# Reading a minibinder against a ricin B lectin domain, mutation by mutation

The target is a ricin B lectin domain-containing protein from *Selaginella moellendorffii*, possibly just one domain of it: MDFSLAVRDDGVVLVPSNHHDDSQQWYKDMSWSTRVRDEKGFPAFALVNKATRKALKHATEELQQVLLVDYNPRVVDESVLWTVSEDMGSGFRTIRMASNIKLNLDAFRGDKRSGGVKDGTPAVLYRWKKQENQLWKIIPL

The starting design is a 74-residue minibinder: GPANPVEYVDEQGNVYLEYDLDNPEQRAQLLENFPEMEEILRRAEREAARTGRPARLRVPLNYPVRLVKDPRRQ

Predicted starting complex, target first:
């Protein structure tokens, strides 16, 4: 069973994949990609949830659940900008803060030793640990 | 040829970028911005080779995705 990033009860979590569920669909907004790049030169993007129209926002501290904020595409807000790493195998990459690429999207306790991703696993901000629960594949719809 | 893709706006106001895949600079730019579209890009190239037509790919500037954890890596 594969899991997708979704919004549930105003929280960002992993849920069983269902391509008919708008809460697990996101608009990848590249409007700022030519003006904002991370320190390694990767272009920045926002992720705007289809069901809620809110953008994925950086948490303020490590191990805090990532946030949702109303999205204004006319004004760049650095706190909603992410980049991807290079391909780390089979199209899996980190999704990291554009402003600080040391911090990335993490499925909390979603690694094999911790029992794996479950329905409702929260998405948090954490430092890169070289673990599978921090790797994501972006699937165009 | 030009270094940048051509912007296209449809009748509903949606913005797209049209990439010329026969242009190495545009092909590289597409893969930098949309690495997840590599399979789609290669399919477009195979179709163009089959029909003898120019290889083009039109990408919405703001398009839907899912972000998936691979169960094979859990």

The binder lays its fourth strand, residues 62 to 69, along the target, making backbone hydrogen bonds to target Phe3, Leu5, Trp26, Lys28, Lys137, Ile139 and Leu141. A second binder patch, residues 32 to 40, sits near target Lys28, Met30 and Pro140. All structures and binding effects here are computed rather than measured, and may be mistaken.

Each variant is built on the best design so far, the incumbent, and compared with it.

## Pro64Trp/Lys69Ile

What happens with two hydrophobic replacements in the strand? Computed binding goes down, and the starting design stays. Trp64 spreads beyond proline's contacts to target Gln25, Trp26 and Lys50. Ile69 keeps most of lysine's neighbours but loses target Ala107 and the hydrogen bond to the Glu132 backbone. Either mutation could be responsible.

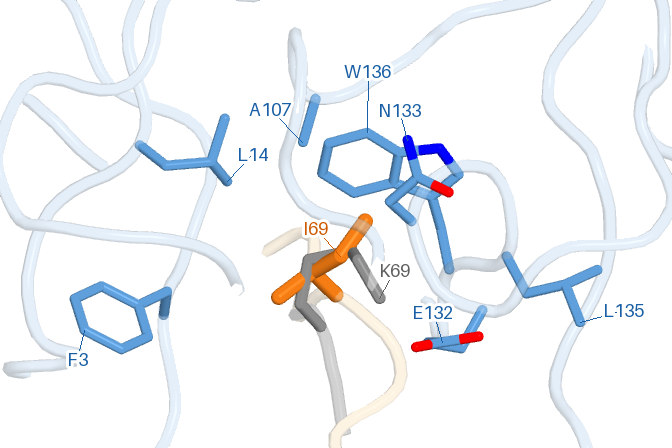
Lys69Ile near target Phe3, Leu14 and Trp136, with the old side chain gray, the new one orange and target residues blue. These views use one predicted model apiece and draw its polar contacts as dashes; the text counts only contacts that most of the models share.

## Glu32Asp/Arg66Val

How do shorter side chains fare in the first helix and the strand? The variant ranks about level and is not kept. Asp32 loses glutamate's salt bridge to target Arg37. Val66 gives up a hydrogen bond to target Ser4 but rests against Ile139, with its backbone pairing intact. Neither polar contact appears essential.

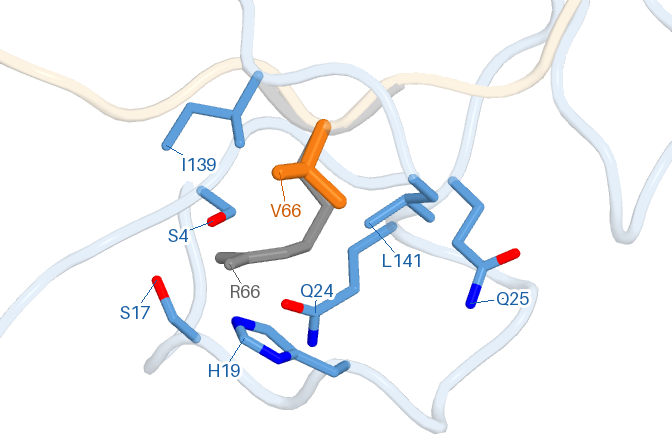
Arg66Val with target Ser4, Ile139 and Leu141.

## Leu61Ile

Does moving a branch point matter just before the strand? Computed binding is essentially unchanged, so leucine stays. Ile61 keeps the backbone hydrogen bond to target Met30 and adds contact with Met30 and Ser31, while binder Leu67 loses touch with target Ile95.

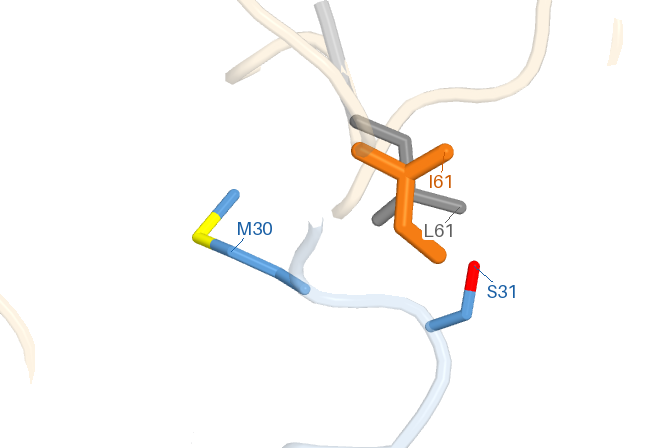
Leu61Ile beside target Met30 and Ser31.

## Phe34His/Pro64Glu

What about histidine in the loop after the first helix and glutamate in the strand? This variant ranks higher and becomes the incumbent. His34 lies against target Met30, as phenylalanine did. Glu64 keeps proline's contacts with target Tyr27 and Leu141 and adds a salt bridge to Lys50. That charge pairing is a plausible contributor, though the two mutations are not separated.

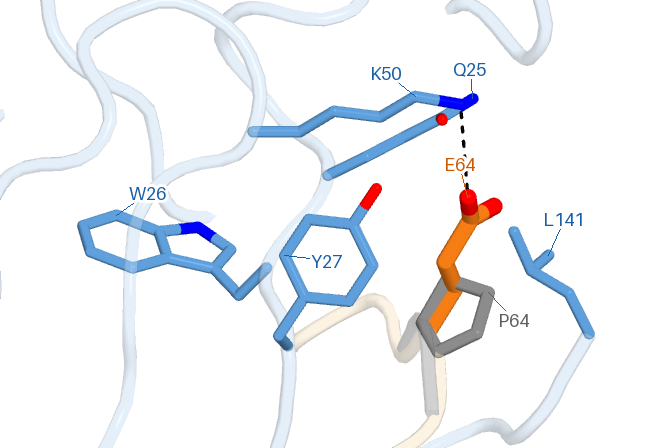
Pro64Glu among target Tyr27, Lys50 and Leu141.

## Asn33Gln/Glu64Met

What follows from a longer amide in the first helix and methionine in the strand? The pair is expected to hurt, and is dropped. Gln33 adds contact with target Pro43 and a hydrogen bond to target Ser33. Met64 reaches target Gln25 and Trp26 but cannot form the Lys50 salt bridge. As with tryptophan, a hydrophobic residue at 64 accompanies a setback despite wider contact.

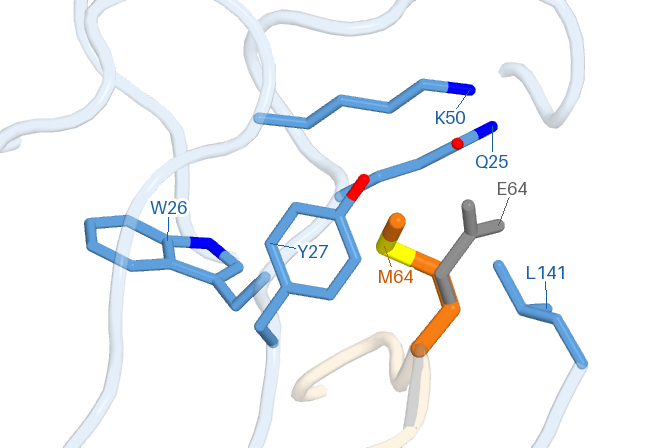
Glu64Met with target Gln25, Trp26 and Lys50.

## Met37Leu/Glu64Arg

How does a charge reversal at 64 fare alongside leucine at 37? The model sees little difference, and the incumbent stands. Leu37 settles against target Pro140, which methionine only grazed. Arg64 puts a positive charge near target Lys50 but hydrogen-bonds to Gln25. These new contacts may offset the lost salt bridge, which suggests that a negative charge is not the only option here.

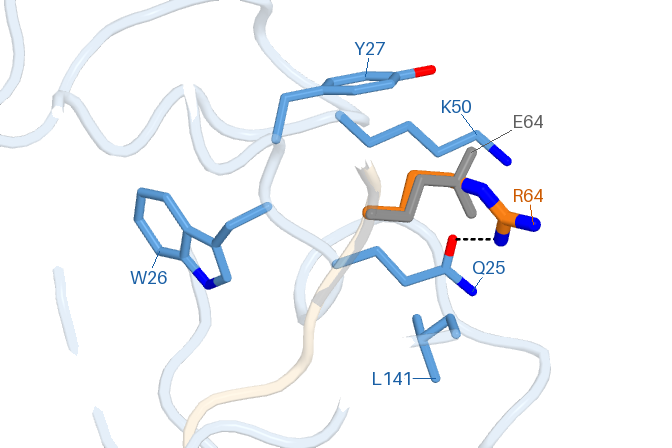
Glu64Arg near target Gln25, Tyr27 and Lys50.

## Glu32Lys/Lys69Leu

What if the helix gains a lysine and the strand's end loses one? Computed binding goes up, and both mutations are carried forward. Lys32 trades the salt bridge with target Arg37 for a like-charge neighbour, but hydrogen-bonds to the target's Gly41 backbone and touches Phe42.

Leu69 gives up lysine's hydrogen bonds to the backbone of target Glu132, Asn133 and Leu135, and nestles among Leu14, Ala107, Val117 and Trp136. Next door, binder Asp70 gains a backbone bond to target Leu135. Leucine plausibly suits this largely nonpolar pocket, but its share of the gain is unknown.

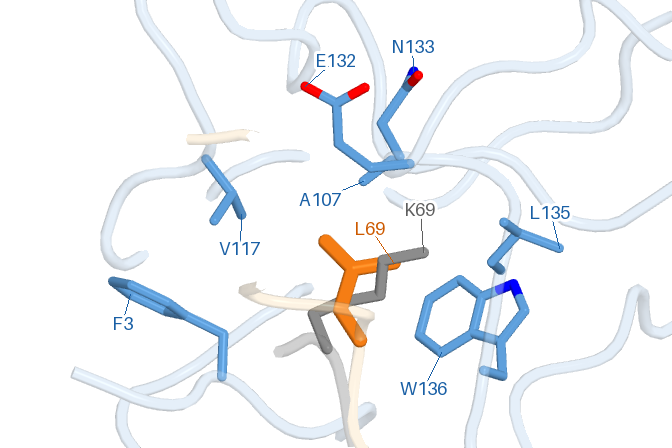
Lys69Leu among target Ala107, Val117, Asn133 and Trp136.

## Val68Leu/Arg73Glu

Does a larger residue at 68, with a charge reversal in the tail, change anything? The ranking hardly moves, and neither is kept. Leu68 retains valine's contacts with target Asp2 and Ile139 and adds Phe92. Glu73 leaves target Glu132 for Lys112. The tail seems able to change partners at little cost.

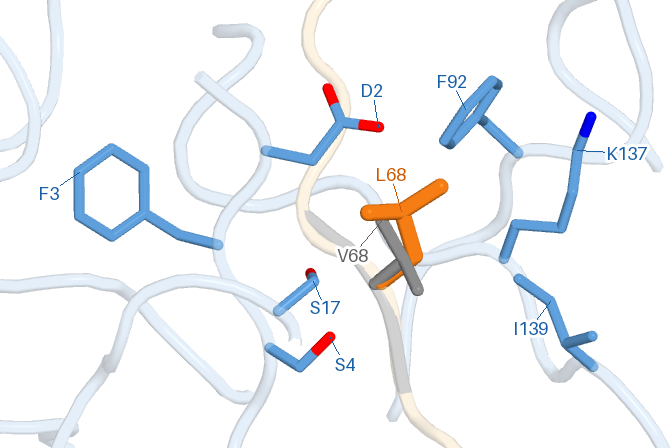
Val68Leu with target Asp2, Phe92 and Ile139.

## Arg73Met

What does removing that tail charge do on its own? Predicted binding holds steady, and arginine stays. Met73 lies against target Glu132 just as arginine did, so the positive charge appears to contribute little.

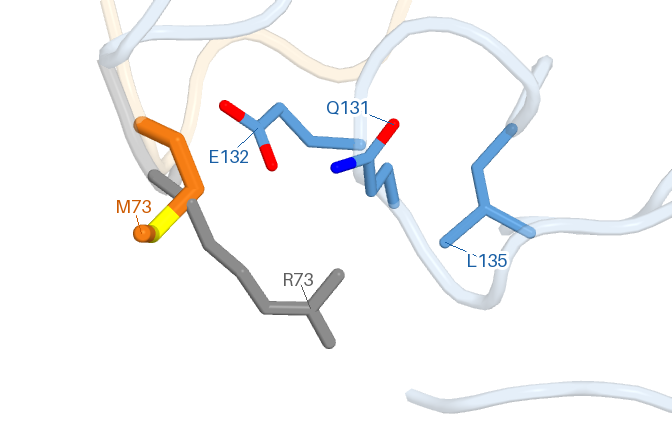
Arg73Met beside target Gln131, Glu132 and Leu135.

## Val68Asp/Asp70His

What happens with aspartate in the strand and histidine just beyond it? The variant is about as likely to bind, by the model, and is set aside. Asp68 loses contact with target Asp2 and hydrogen-bonds to Ser4, keeping its backbone bond to Lys137. His70 reproduces aspartate's contacts with target Phe92, Glu132 and Leu135. The backbone may matter more than the side chain at both positions.

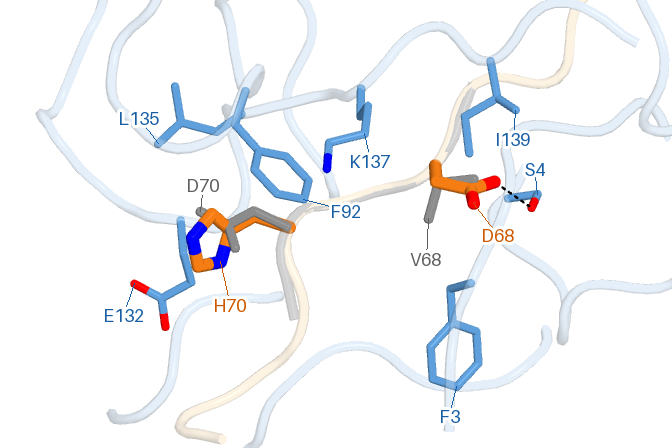
Val68Asp/Asp70His with target Ser4, Phe92, Leu135 and Lys137.

## Tyr63Leu

How does leucine compare with an aromatic ring early in the strand? It ranks higher, giving a new incumbent, and here the credit belongs to a single mutation. Tyrosine lay against target Lys28. Leucine keeps the backbone bond to that residue but sets its side chain against Pro140. Binder His34 now touches and hydrogen-bonds to target Lys28, and binder Ile40 regains contact with target Pro140. The smaller side chain probably lets its neighbours fit more closely.

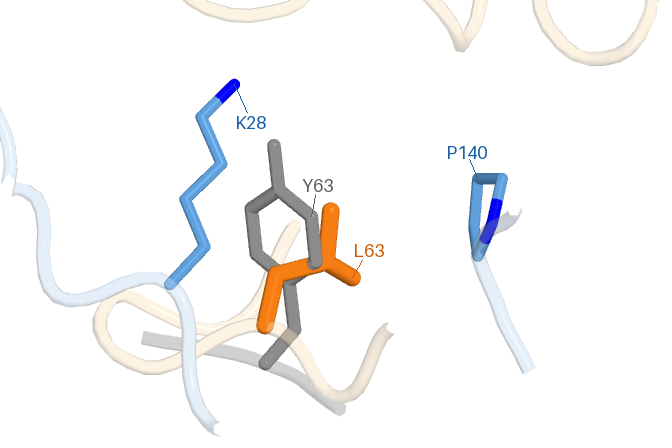
Tyr63Leu with target Lys28 and Pro140.

## Leu67Tyr

And the opposite exchange, in the middle of the strand? Computed binding goes down sharply, and leucine stays. Leu67 sits in a hydrophobic pocket formed by target Leu5, Trp26, Leu47, Ile95 and Ile138. With tyrosine the pose shifts: residue 67 bonds to the backbone of target Phe3 instead of Leu5 and lands near Val117 and Trp136, where binder Leu69 used to be. The pocket probably cannot accommodate the larger ring and its hydroxyl.

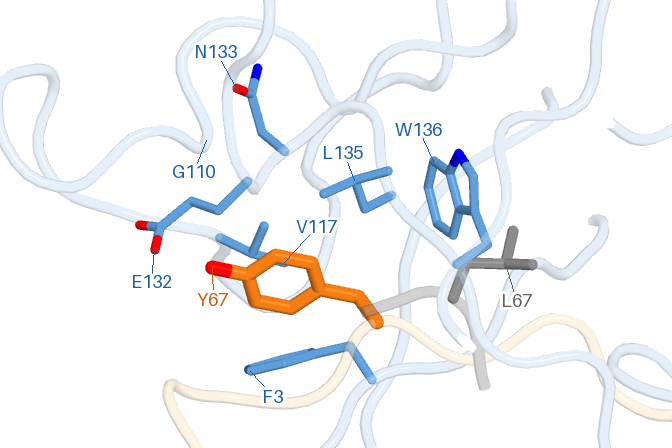
Leu67Tyr with target Phe3, Val117 and Trp136, the old binder laid onto the new pose.

## Arg66Leu/Leu67Ala

What about alanine at 67, with leucine beside it? The variant is far less likely to bind, by the model, and is dropped. The binder cannot be placed reliably, so there are no new contacts to read. Arg66 lay against target Leu141, but its earlier replacement by valine was tolerated. Suspicion therefore falls on Ala67, which would leave the hydrophobic pocket mostly empty, though this pair cannot prove it.

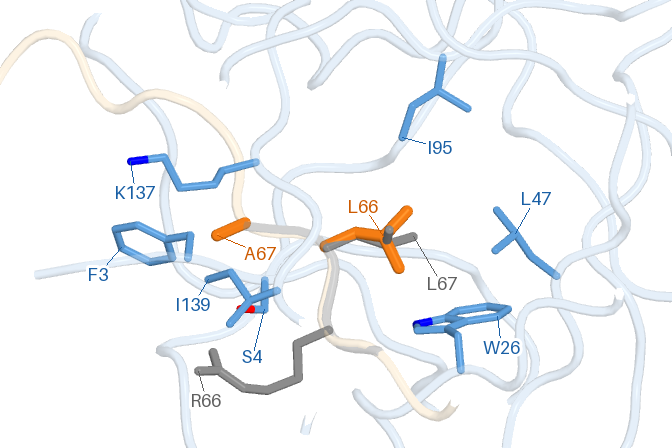
Arg66Leu/Leu67Ala with target Trp26, Leu47, Ile95 and Ile139.

## Leu69Ala/Asp70Arg

How does alanine fare at 69, with arginine following it? The result is roughly a tie, and the incumbent remains. Ala69 keeps its backbone bond to target Phe3, but of leucine's pocket neighbours it touches only Trp136. Arg70 preserves aspartate's contacts. The contacts do not explain why so much lost packing costs so little, but filling this pocket appears optional.

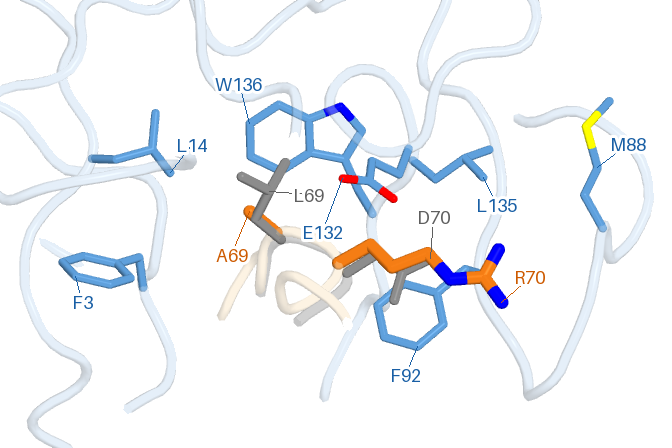
Leu69Ala/Asp70Arg with target Leu14, Phe92, Leu135 and Trp136.

## Glu64Phe

What does phenylalanine at 64 do by itself? It is expected to hurt, so glutamate stays. The ring touches target Trp26, Tyr27, Lys50 and Leu141, but the salt bridge disappears, and binder Leu61 loses its hold on target Met30. Together with the tryptophan and methionine variants, and the tie with arginine, this suggests that the partly polar site prefers a flexible, charged side chain to hydrophobic bulk.

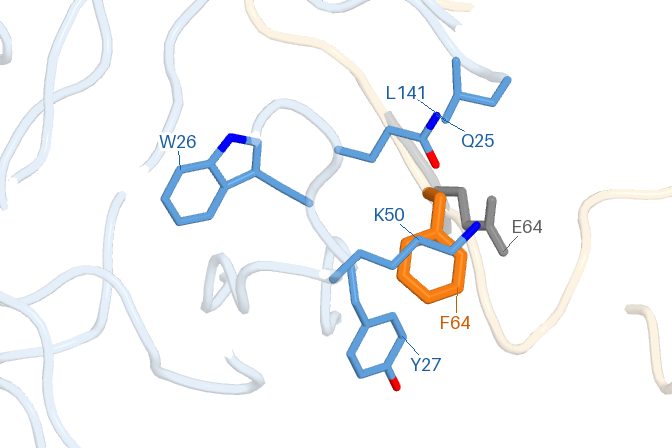
Glu64Phe among target Trp26, Tyr27, Lys50 and Leu141.

## Asp70Arg/Arg72Tyr

Do arginine and tyrosine make a difference in the tail? Computed binding stays about where it was, and neither is adopted. Arg70 again keeps the backbone bond to target Leu135. Tyr72 meets target Lys112 and Gly116, whereas arginine only brushed the region around Phe92. Extra contact this far out seems to bring little.

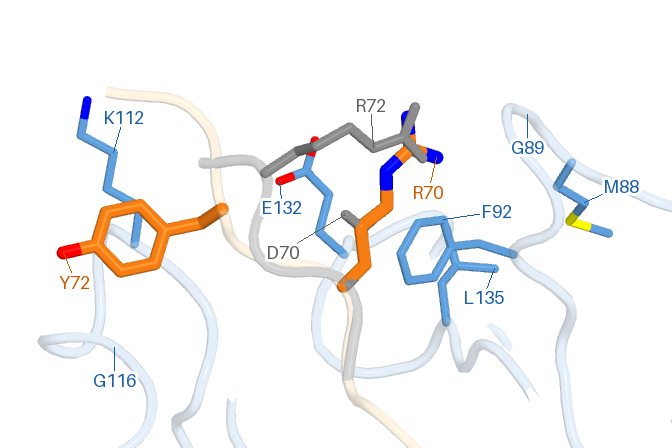
Asp70Arg/Arg72Tyr with target Phe92, Lys112, Gly116 and Leu135.

## Val65Leu/Asp70Gln

What comes of lengthening a strand residue and neutralizing position 70? The variant ranks lower and is discarded. Leu65 keeps its backbone bond to target Trp26 but loses valine's snug contact with Trp26 and Ile139, and binder Leu61 detaches from target Met30. Gln70 retains aspartate's contacts. Since other replacements at 70 were tolerated, Leu65 is the likelier cause. Valine's compact, beta-branched shape may suit this strand position better.

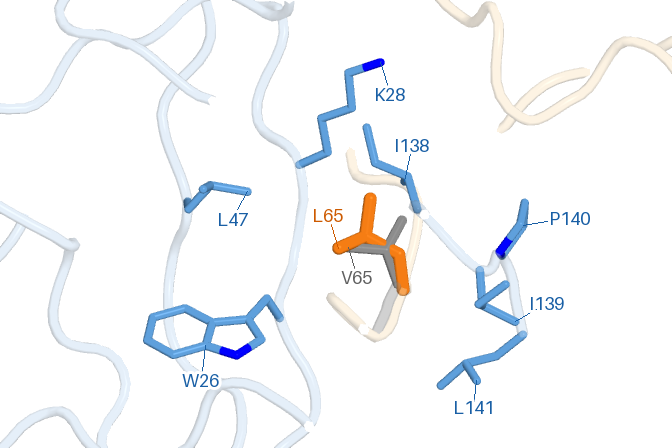
Val65Leu with target Trp26, Lys28, Ile138 and Ile139.

## Leu61Ala/Leu63Val

What if both leucines near the strand's start are shortened? Computed binding goes down, and the incumbent is retained. Ala61 loses both the backbone bond and the close contact with target Met30. Val63 no longer reaches target Pro140, and binder His34 loses its packing against target Lys28. This end of the interface seems to need some bulk, though the blame cannot be divided.

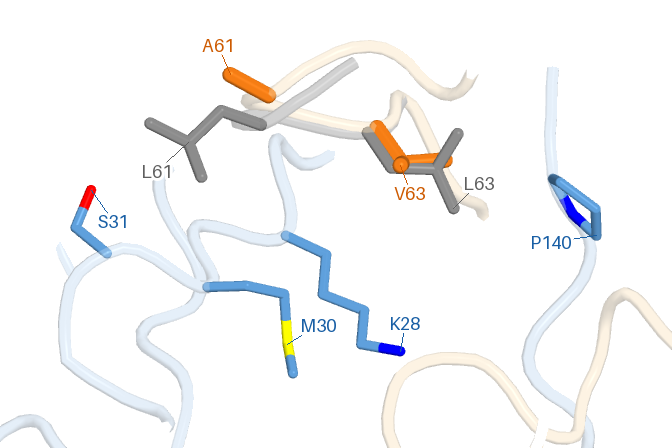
Leu61Ala/Leu63Val with target Lys28, Met30 and Pro140.

## The resulting design

The best design overall carries Glu32Lys/Phe34His/Tyr63Leu/Pro64Glu/Lys69Leu: GPANPVEYVDEQGNVYLEYDLDNPEQRAQLLKNHPEMEEILRRAEREAARTGRPARLRVPLNLEVRLVLDPRRQ

It ranks far higher than the starting design, and its predicted interface is a confident one.

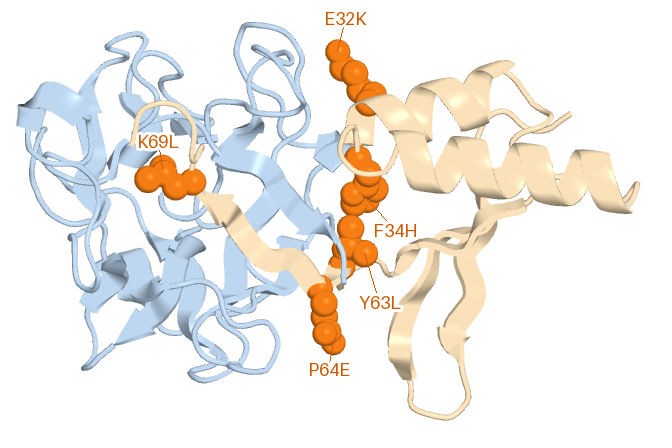
The final complex, with the target pale blue, the binder pale orange and the side chains that differ from the start as orange spheres.

## What this target wants

The predictions favor a binder strand that keeps its backbone hydrogen bonds from residue 61 through 70. Its most sensitive position is 67, where leucine fills the pocket lined by target Leu5, Trp26, Leu47, Ile95 and Ile138. Avoid tyrosine there, and probably anything as small as alanine.

Nearby, they favor valine at 65, leucine at 63 against target Pro140, and leucine or isoleucine at 61 beside target Met30. Position 64 does best with a charged side chain, either glutamate paired with target Lys50 or possibly arginine. Avoid large hydrophobic residues there, even when they touch more surface.

Leucine at 69, lysine at 32 and histidine at 34 belong to the favored design, though none was tested alone. Binder positions 66, 68, 70, 72 and 73 appear tolerant of varied side chains, provided the backbone pairing holds.